# Mutating a nanobody against a DUF4004 family protein

The target was a DUF4004 family protein from the Terrabacteria group.

Target sequence: MDETELISKKELLEETGISYGQLYRWKRKNLIPEEWFIRKSTFTGQETFFPRKLILPRIEKIVHMKDDFALDELAGQLTPRLSDVSVTKEEVMERNIVSSFVLDRFAEESAEPAFDFDRLLRLFVVDKLMRTGEASLDEGGVALETLRAHLSSYEDGRCDLVLFRKMGVPLVVLAPADAALSAEPGAKLAARLGVAACIEELHLKLMGGKAR

Starting nanobody: EVQLVESGGGLVQPGGSLTLSCAASGFIDGMTLTAWYRQAPGKKRELVAGINGWPGTNYMDSVKGRFTISRDNAKNSVYLQMNSLRAEDTAVYYCATATYRVGRRGIIPLGDSLWGQGTLVTVSS

The two are predicted to dock like this:
């Protein structure tokens, strides 16, 4: 137990530049553990000390997190919210967000009259797959079902859609982004699409009417 | 390794103008937000203005109409034009940037924010 590295409250406030009120507000909000406030009797009365190795990094983190939080909040305010995306089929076609071919063939996955971001994303990925010229209509359908079933398992779309084919039989896989993949002899990698890149591209298309 | 360098601070009379500059030493991928913060002696750091790559801007109320934030992508620089300066604008001004990616449920931070060392602006007679 290394107790030789205690810092007094006076020294802590001087070294960190924080105020007395800030320190105790953070204590009340449970951002700094109460057990780190060590009361000791001294020749001048009761004084409060802190474990130097614990309290200094915690205060630095709290101050840093508040700055990061403010910047993250501002970024959210300045960026259109994807959760608010709602576009009609007519708008999708007019703005060429997804090809009319893919839209007509695959859009029936939902009874909703408007398209939210997740629905558009799945169609956009299938559209990109079809535009490679490497996938049949049936393989596009399998890809769509694979996305519907499993895309939510990947945080922020950090996955790749992969189409393998062996002797004409397709296998569609979602793999972690950039994962190294090996397959048995005779299997051919027919297509590989980064879903994260599709998200960014789709976002740009959706914002094109308001952004340049 | 990316670094931010602020410049343009100095002493100016009330009613005067200054242009602050924030230059990046390297390229940052993704959606880049750049903001100016300021900290007066004995006060908390506060947001002054922000700009992202989707030409969205934000200003604190007390500087609206007086300050203008702008971006020059060719020079990897962000500028804060400060007009009609007042004594209460005296502070150390910090440039901060962060890079984000658009995810399925919104923006995603790609790392910690990056902060410059600050430039002092003094508004005094």

All structures and binding outcomes here were predicted by computer, and none was measured in an assay.

## Candidate 1: Y100R+R104L

With Y100R+R104L, both in the binder's CDR3 loop, the modelled interface deteriorated relative to the start. An aromatic ring gave way to a positive charge at 100, and a positive charge to a hydrophobic side chain at 104. Neither design could be placed reliably on the target, so contacts offered no explanation. The start remained the running best.

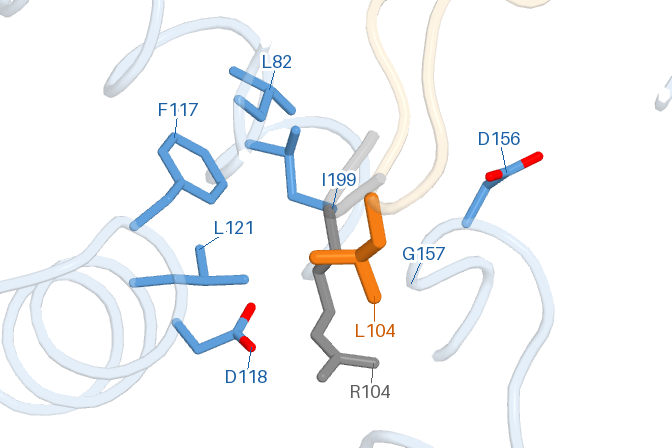
R104L near target Phe117, Asp156 and Ile199, with the old side chain gray, the new one orange and target residues blue. In every panel, a dashed line is a polar contact in that particular model; some don't hold up in repeat predictions, and the text doesn't count them.

## Candidate 2: G106S+I107V

G106S+I107V left the modelled interface essentially unchanged. These modest CDR3 mutations added a small hydroxyl side chain and trimmed a hydrophobic one by a carbon. The binding mode stayed uncertain, and neither was kept.

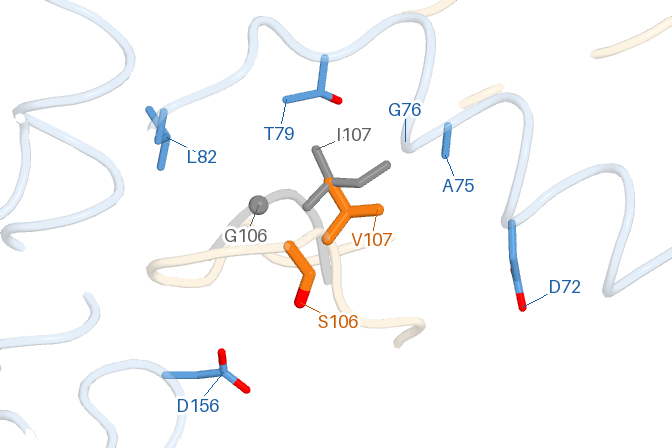
G106S and I107V near target Ala75, Thr79 and Leu82.

## Candidate 3: R104I+S113D

R104I+S113D improved the modelled interface and became the running best. CDR3 now had a defined position on the target. Binder Ile104 rested against target Asp156 and Ile199, and a compact hydrophobic group plausibly suited Ile199 better than a long, charged arginine.

Binder Asp113 met target Leu71, but also lay near the like charge of target Asp72. Ile104 therefore had the more persuasive chemistry, although neither mutation was tested alone.

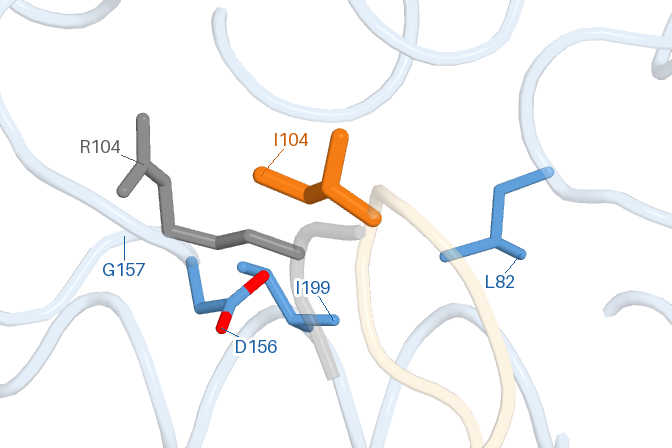
R104I near target Leu82, Asp156 and Ile199, with the old binder superimposed on the new pose.

## Candidate 4: V102L+P109A

The modelled interface deteriorated sharply with V102L+P109A. In the running best, CDR3 Val102 had contacted target Leu82 and His203, while binder Pro109 lay against target Gly21, Tyr24 and Asp72. The variant had no dependable placement and was dropped. Proline restricts the backbone, so alanine may have loosened the loop as well as offering less surface.

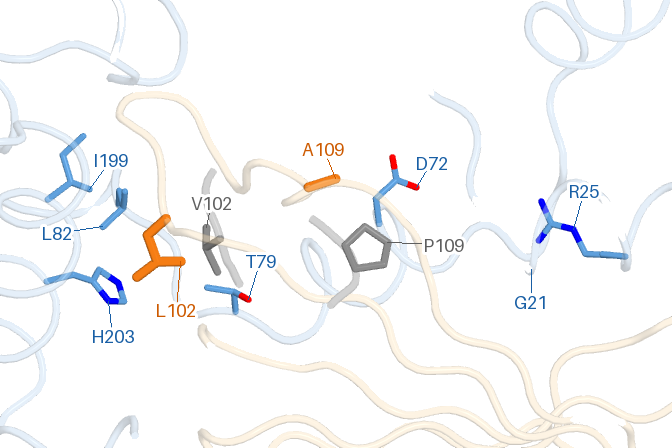
V102L and P109A near target Gly21, Asp72, Leu82 and His203.

## Candidate 5: T34M+N52I+V102L

T34M+N52I+V102L improved the modelled interface greatly, and all three mutations joined the running best. The nanobody shifted on the target. Where its Val102 had met target Leu82 and His203, Leu102 lay along a target helix, against Glu200, His203, Leu204 and Met207, and hydrogen-bonded to Glu200 through its backbone.

In CDR2, Asn52 had hydrogen-bonded to target Thr79 and the backbone of Leu78. Ile52 gave up those bonds but still pressed against Leu78, a reasonable hydrophobic match. Met34 in CDR1, like the threonine before it, made no consistent target contact.

Elsewhere, binder Tyr100 gained hydrogen bonds to the target backbone at Leu71 and Asp72. Binder Asn58 exchanged contact with target Leu78 for a hydrogen bond to Gln77, and binder Trp54 left target Pro80 and His203. The gain probably reflected this whole rearrangement. V102L had also appeared in candidate 4, so it was no guarantee of improvement.

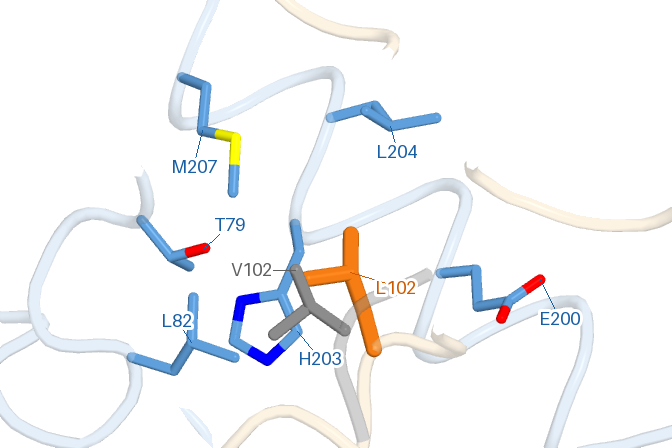
V102L beside target Glu200, His203, Leu204 and Met207.

## Candidate 6: G56V+I104W+I108K

After G56V+I104W+I108K, the modelled interface deteriorated severely, and the set was discarded. Binder Ile104 had nestled against target Phe117, Asp156 and Ile199, with a backbone hydrogen bond to His203. Binder Gly56 and Ile108 had only grazed target Leu78 and Asp156, respectively. Tryptophan may have been too bulky for the isoleucine's site, but the variant's position was too uncertain to confirm that.

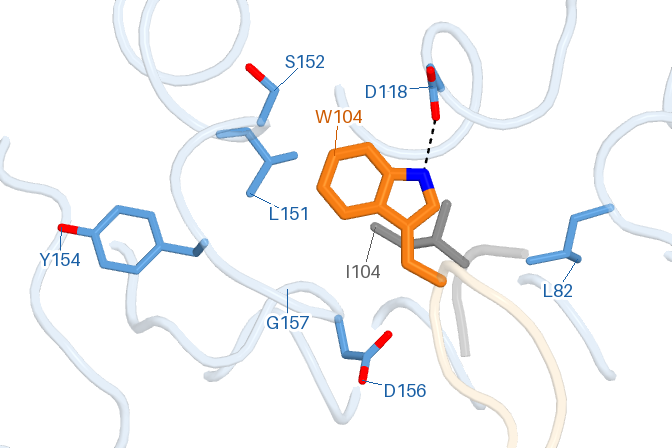
I104W near target Leu82, Asp118, Tyr154 and Asp156.

## Candidate 7: A35Y+G56N+N58R

A35Y+G56N+N58R caused a large deterioration in the modelled interface and was not kept. CDR1 Ala35 had brushed target Leu71 and Leu74, and CDR2 Gly56 had brushed target Leu78. Binder Asn58 had leaned on target Leu74 while hydrogen-bonding to Gln77. No clear binding mode remained. Every replacement was larger, so crowding was a possible cause, as was losing the asparagine's hydrogen bond.

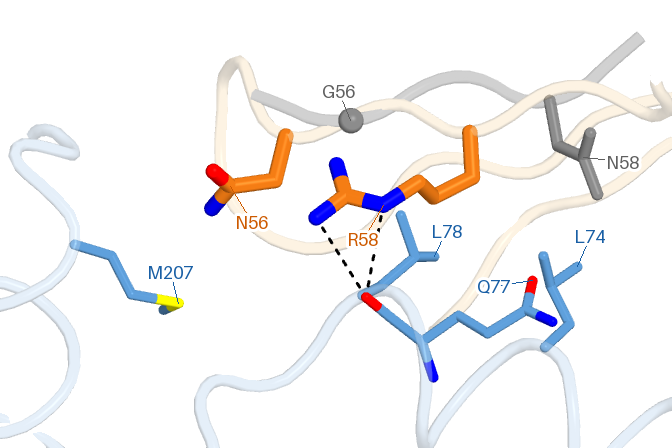
N58R and G56N near target Leu74, Gln77 and Leu78.

## Candidate 8: L33D+I108Y

With L33D+I108Y, the modelled interface deteriorated steeply, and the running best stood. CDR1 Leu33 had covered target Leu71, Leu74 and Ala75, whereas CDR3 Ile108 was peripheral. The variant could not be positioned with confidence. Aspartate was the likelier cause, since pressing a carboxylate against a nonpolar surface strips away its water without supplying a polar partner.

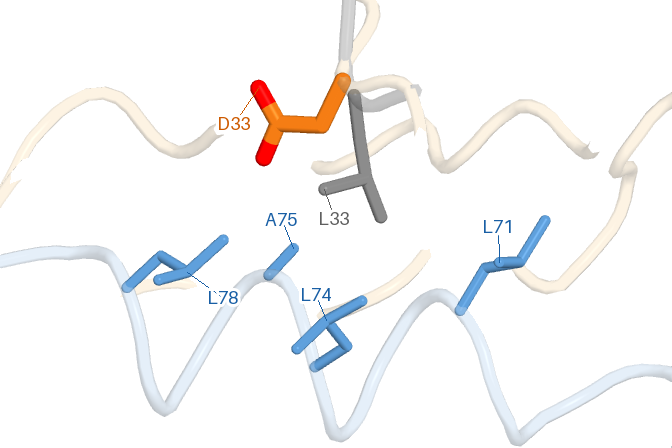
L33D facing target Leu71, Leu74 and Ala75, with the variant overlaid on the earlier design's pose.

## Candidate 9: L33N+L102R+I104T

The modelled interface deteriorated heavily under L33N+L102R+I104T, which was rejected. Binder Leu33 had served the patch around target Leu71, binder Leu102 the helix around target Leu204, and binder Ile104 the site by target Phe117. All became polar or charged, and no trustworthy pose emerged. Lost hydrophobic packing was the probable reason, though the individual costs could not be separated.

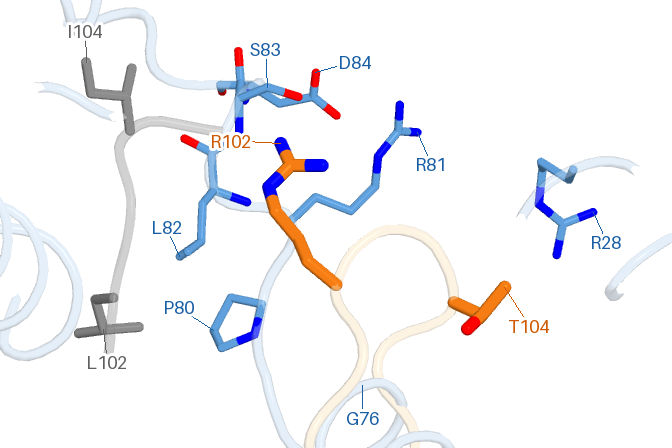
L102R and I104T near target Pro80, Arg81 and Leu82, with the variant overlaid on the earlier design's pose.

## Candidate 10: I104N+D113M

I104N+D113M made the modelled interface deteriorate greatly and was set aside. Methionine removed the binder's negative charge beside target Asp72, which looked chemically sensible, but asparagine put a polar amide in the position that had met target Phe117 and Ile199. The nanobody no longer had a well-defined position. Any relief at 113 was presumably outweighed at 104.

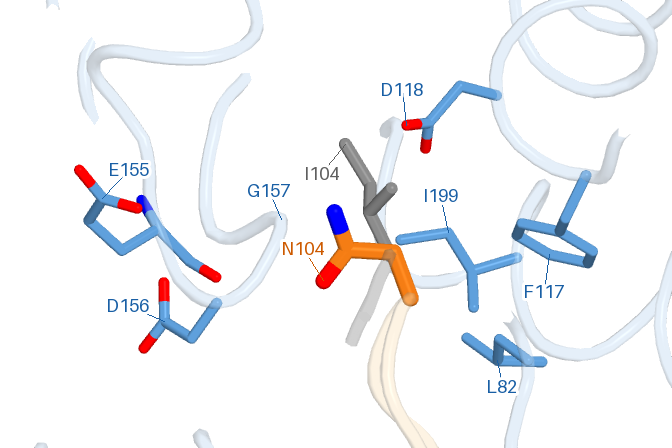
I104N near target Phe117, Asp156 and Ile199.

## Candidate 11: M31L+L102W

M31L+L102W brought a major deterioration of the modelled interface. In CDR1, Leu31 lost the methionine's glancing contact with target Leu204. Binder Trp102 kept target His203 and Met207 and reached Leu82, but lost Leu204 and both the packing and the hydrogen bond at Glu200.

Binder Arg101 also left target Glu200, and binder Gly103 and Asn58 lost their hydrogen bonds to target His203 and Gln77, respectively. The large indole may have lifted CDR3 out of register. A new salt bridge from binder Arg45 to target Asp67 did not compensate, and the pair was dropped.

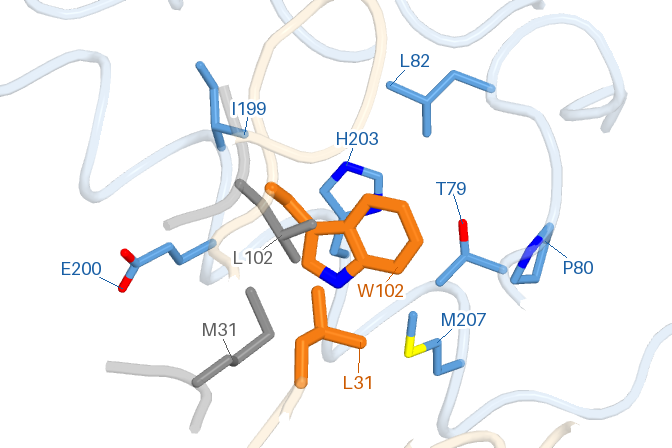
L102W and M31L near target Leu82, Glu200, His203 and Met207.

## Candidate 12: A35F+P109R

With A35F+P109R, the modelled interface deteriorated drastically, and neither mutation was kept. Binder Ala35 had skimmed target Leu71 and Leu74, and binder Pro109 had skimmed target Asp72. Arginine could in principle have paired with that aspartate, but no credible pose was found. Bulk at 35 or a less constrained CDR3 may have been responsible.

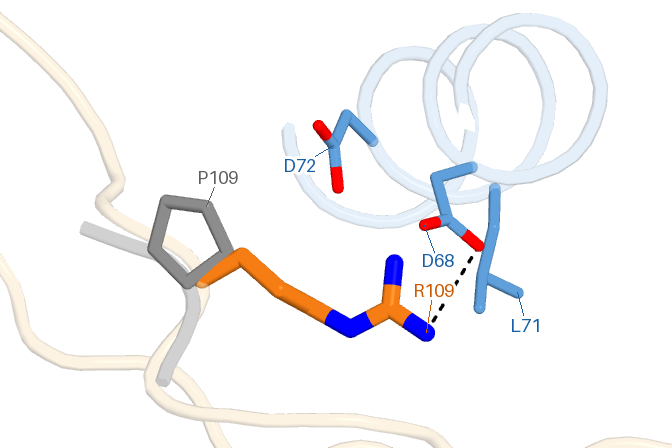
P109R near target Asp68, Leu71 and Asp72.

## Candidate 13: I104V+I107Q

The modelled interface deteriorated by a wide margin with I104V+I107Q, leaving the running best in place. Although only a carbon shorter, binder Val104 retained just target Ile199, losing Phe117, Asp156 and the hydrogen bond to His203. Binder Gln107 kept the isoleucine's contact with target Thr79 but lost Ala75, and formed hydrogen bonds to Thr79 and, backbone to backbone, Gly21.

CDR3 also picked up target Tyr20 and Arg25, including a salt bridge from binder Asp112 to the latter, while binder Arg101 and Leu102 released target Glu200. The loop seemed to have traded its fit along the helix for less useful contacts.

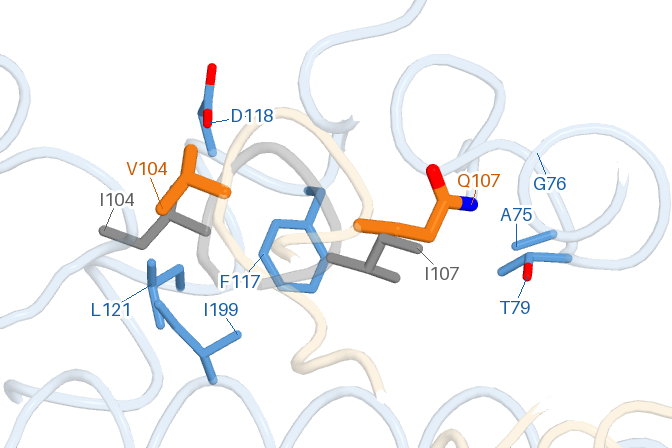
I104V and I107Q near target Ala75, Thr79, Phe117 and Ile199.

## Candidate 14: T57I+A98K+P109N

Under T57I+A98K+P109N the modelled interface deteriorated, so the set was not adopted. CDR2 position 57 remained in marginal contact with target Leu78. In CDR3, Lys98 preserved the alanine's contact with target Leu71 and added a salt bridge to Asp72, to which binder Asn109 now hydrogen-bonded where proline had only grazed it. Binder Ile52 also reached target Ala75.

However, binder Asn58 lost its hydrogen bond to target Gln77, and framework Trp115 came off target Leu71. Those losses may have outweighed the polar gains, though the contacts did not settle it.

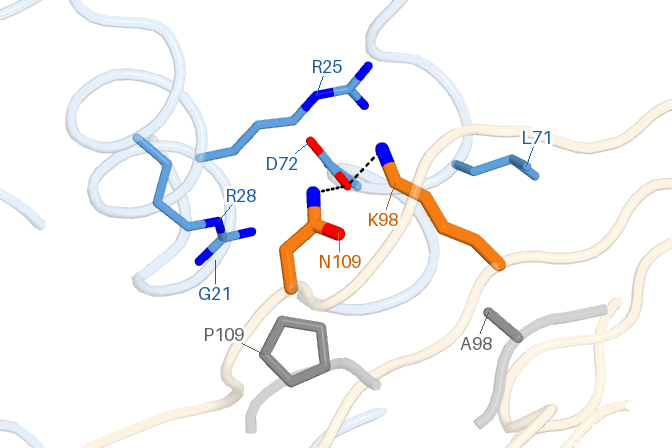
P109N and A98K near target Arg25, Leu71 and Asp72.

## Candidate 15: L33D+A35F+I52W

L33D+A35F+I52W led to a severe deterioration in the modelled interface and was rejected. The nanobody moved, and its Asp33 made no lasting contact where leucine had covered target Leu71, Leu74 and Ala75. Binder Phe35 met target Leu74, binder Trp52 exchanged target Leu78 for Leu74 and Gln77, and binder Ile107 reached target Leu71.

Meanwhile, binder Tyr37, Trp54 and Asn58 lost their respective interactions with target Leu71, Thr79 and Gln77. The added rings apparently could not replace the earlier close fit.

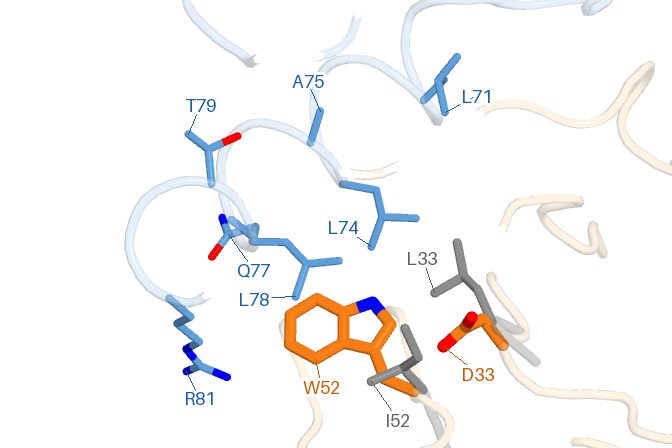
I52W and L33D near target Leu71, Leu74, Gln77 and Leu78.

## The final design: T34M+N52I+V102L+R104I+S113D

Candidate 5, which carried the mutations of candidate 3, was the best overall. Its interface was confidently predicted and greatly improved over the start.

Final nanobody: EVQLVESGGGLVQPGGSLTLSCAASGFIDGMTLMAWYRQAPGKKRELVAGIIGWPGTNYMDSVKGRFTISRDNAKNSVYLQMNSLRAEDTAVYYCATATYRLGIRGIIPLGDDLWGQGTLVTVSS

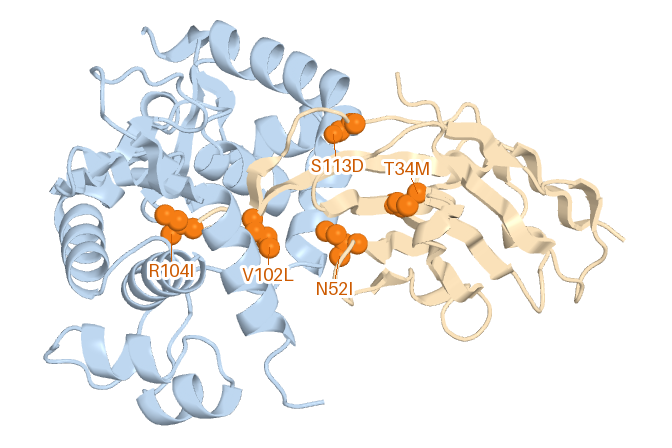
The final complex, with the target pale blue, the binder pale orange and side chains that differ from the start as orange spheres.

## What this target wanted from a binder

The predictions favored hydrophobic cover for the target stretch from Ala70 to Thr79, supplied by binder Leu33, Ile52, Trp54, Ala96, Ala98 and Ile107, with framework Tyr37, Leu47 and Trp115. Polar groups fitted alongside: binder Asn58 hydrogen-bonded to target Gln77, and binder Tyr100 to target Asp72 and the backbone there and at Leu71.

Along the target helix from Ile199 to Met207, they favored medium-sized aliphatic side chains, leucine at binder 102 and isoleucine at 104, with the CDR3 backbone hydrogen-bonding to target Glu200 and His203.

The predictions disfavored candidates with polar residues at binder 33 or 104, tryptophan at 102 or 104, arginine at 102, valine at 104, aromatic rings at 35, or a replacement for Pro109. Because mutations always came in groups, each of these preferences was an inference. New salt bridges did not rescue predicted binding when established packing and hydrogen bonds were lost.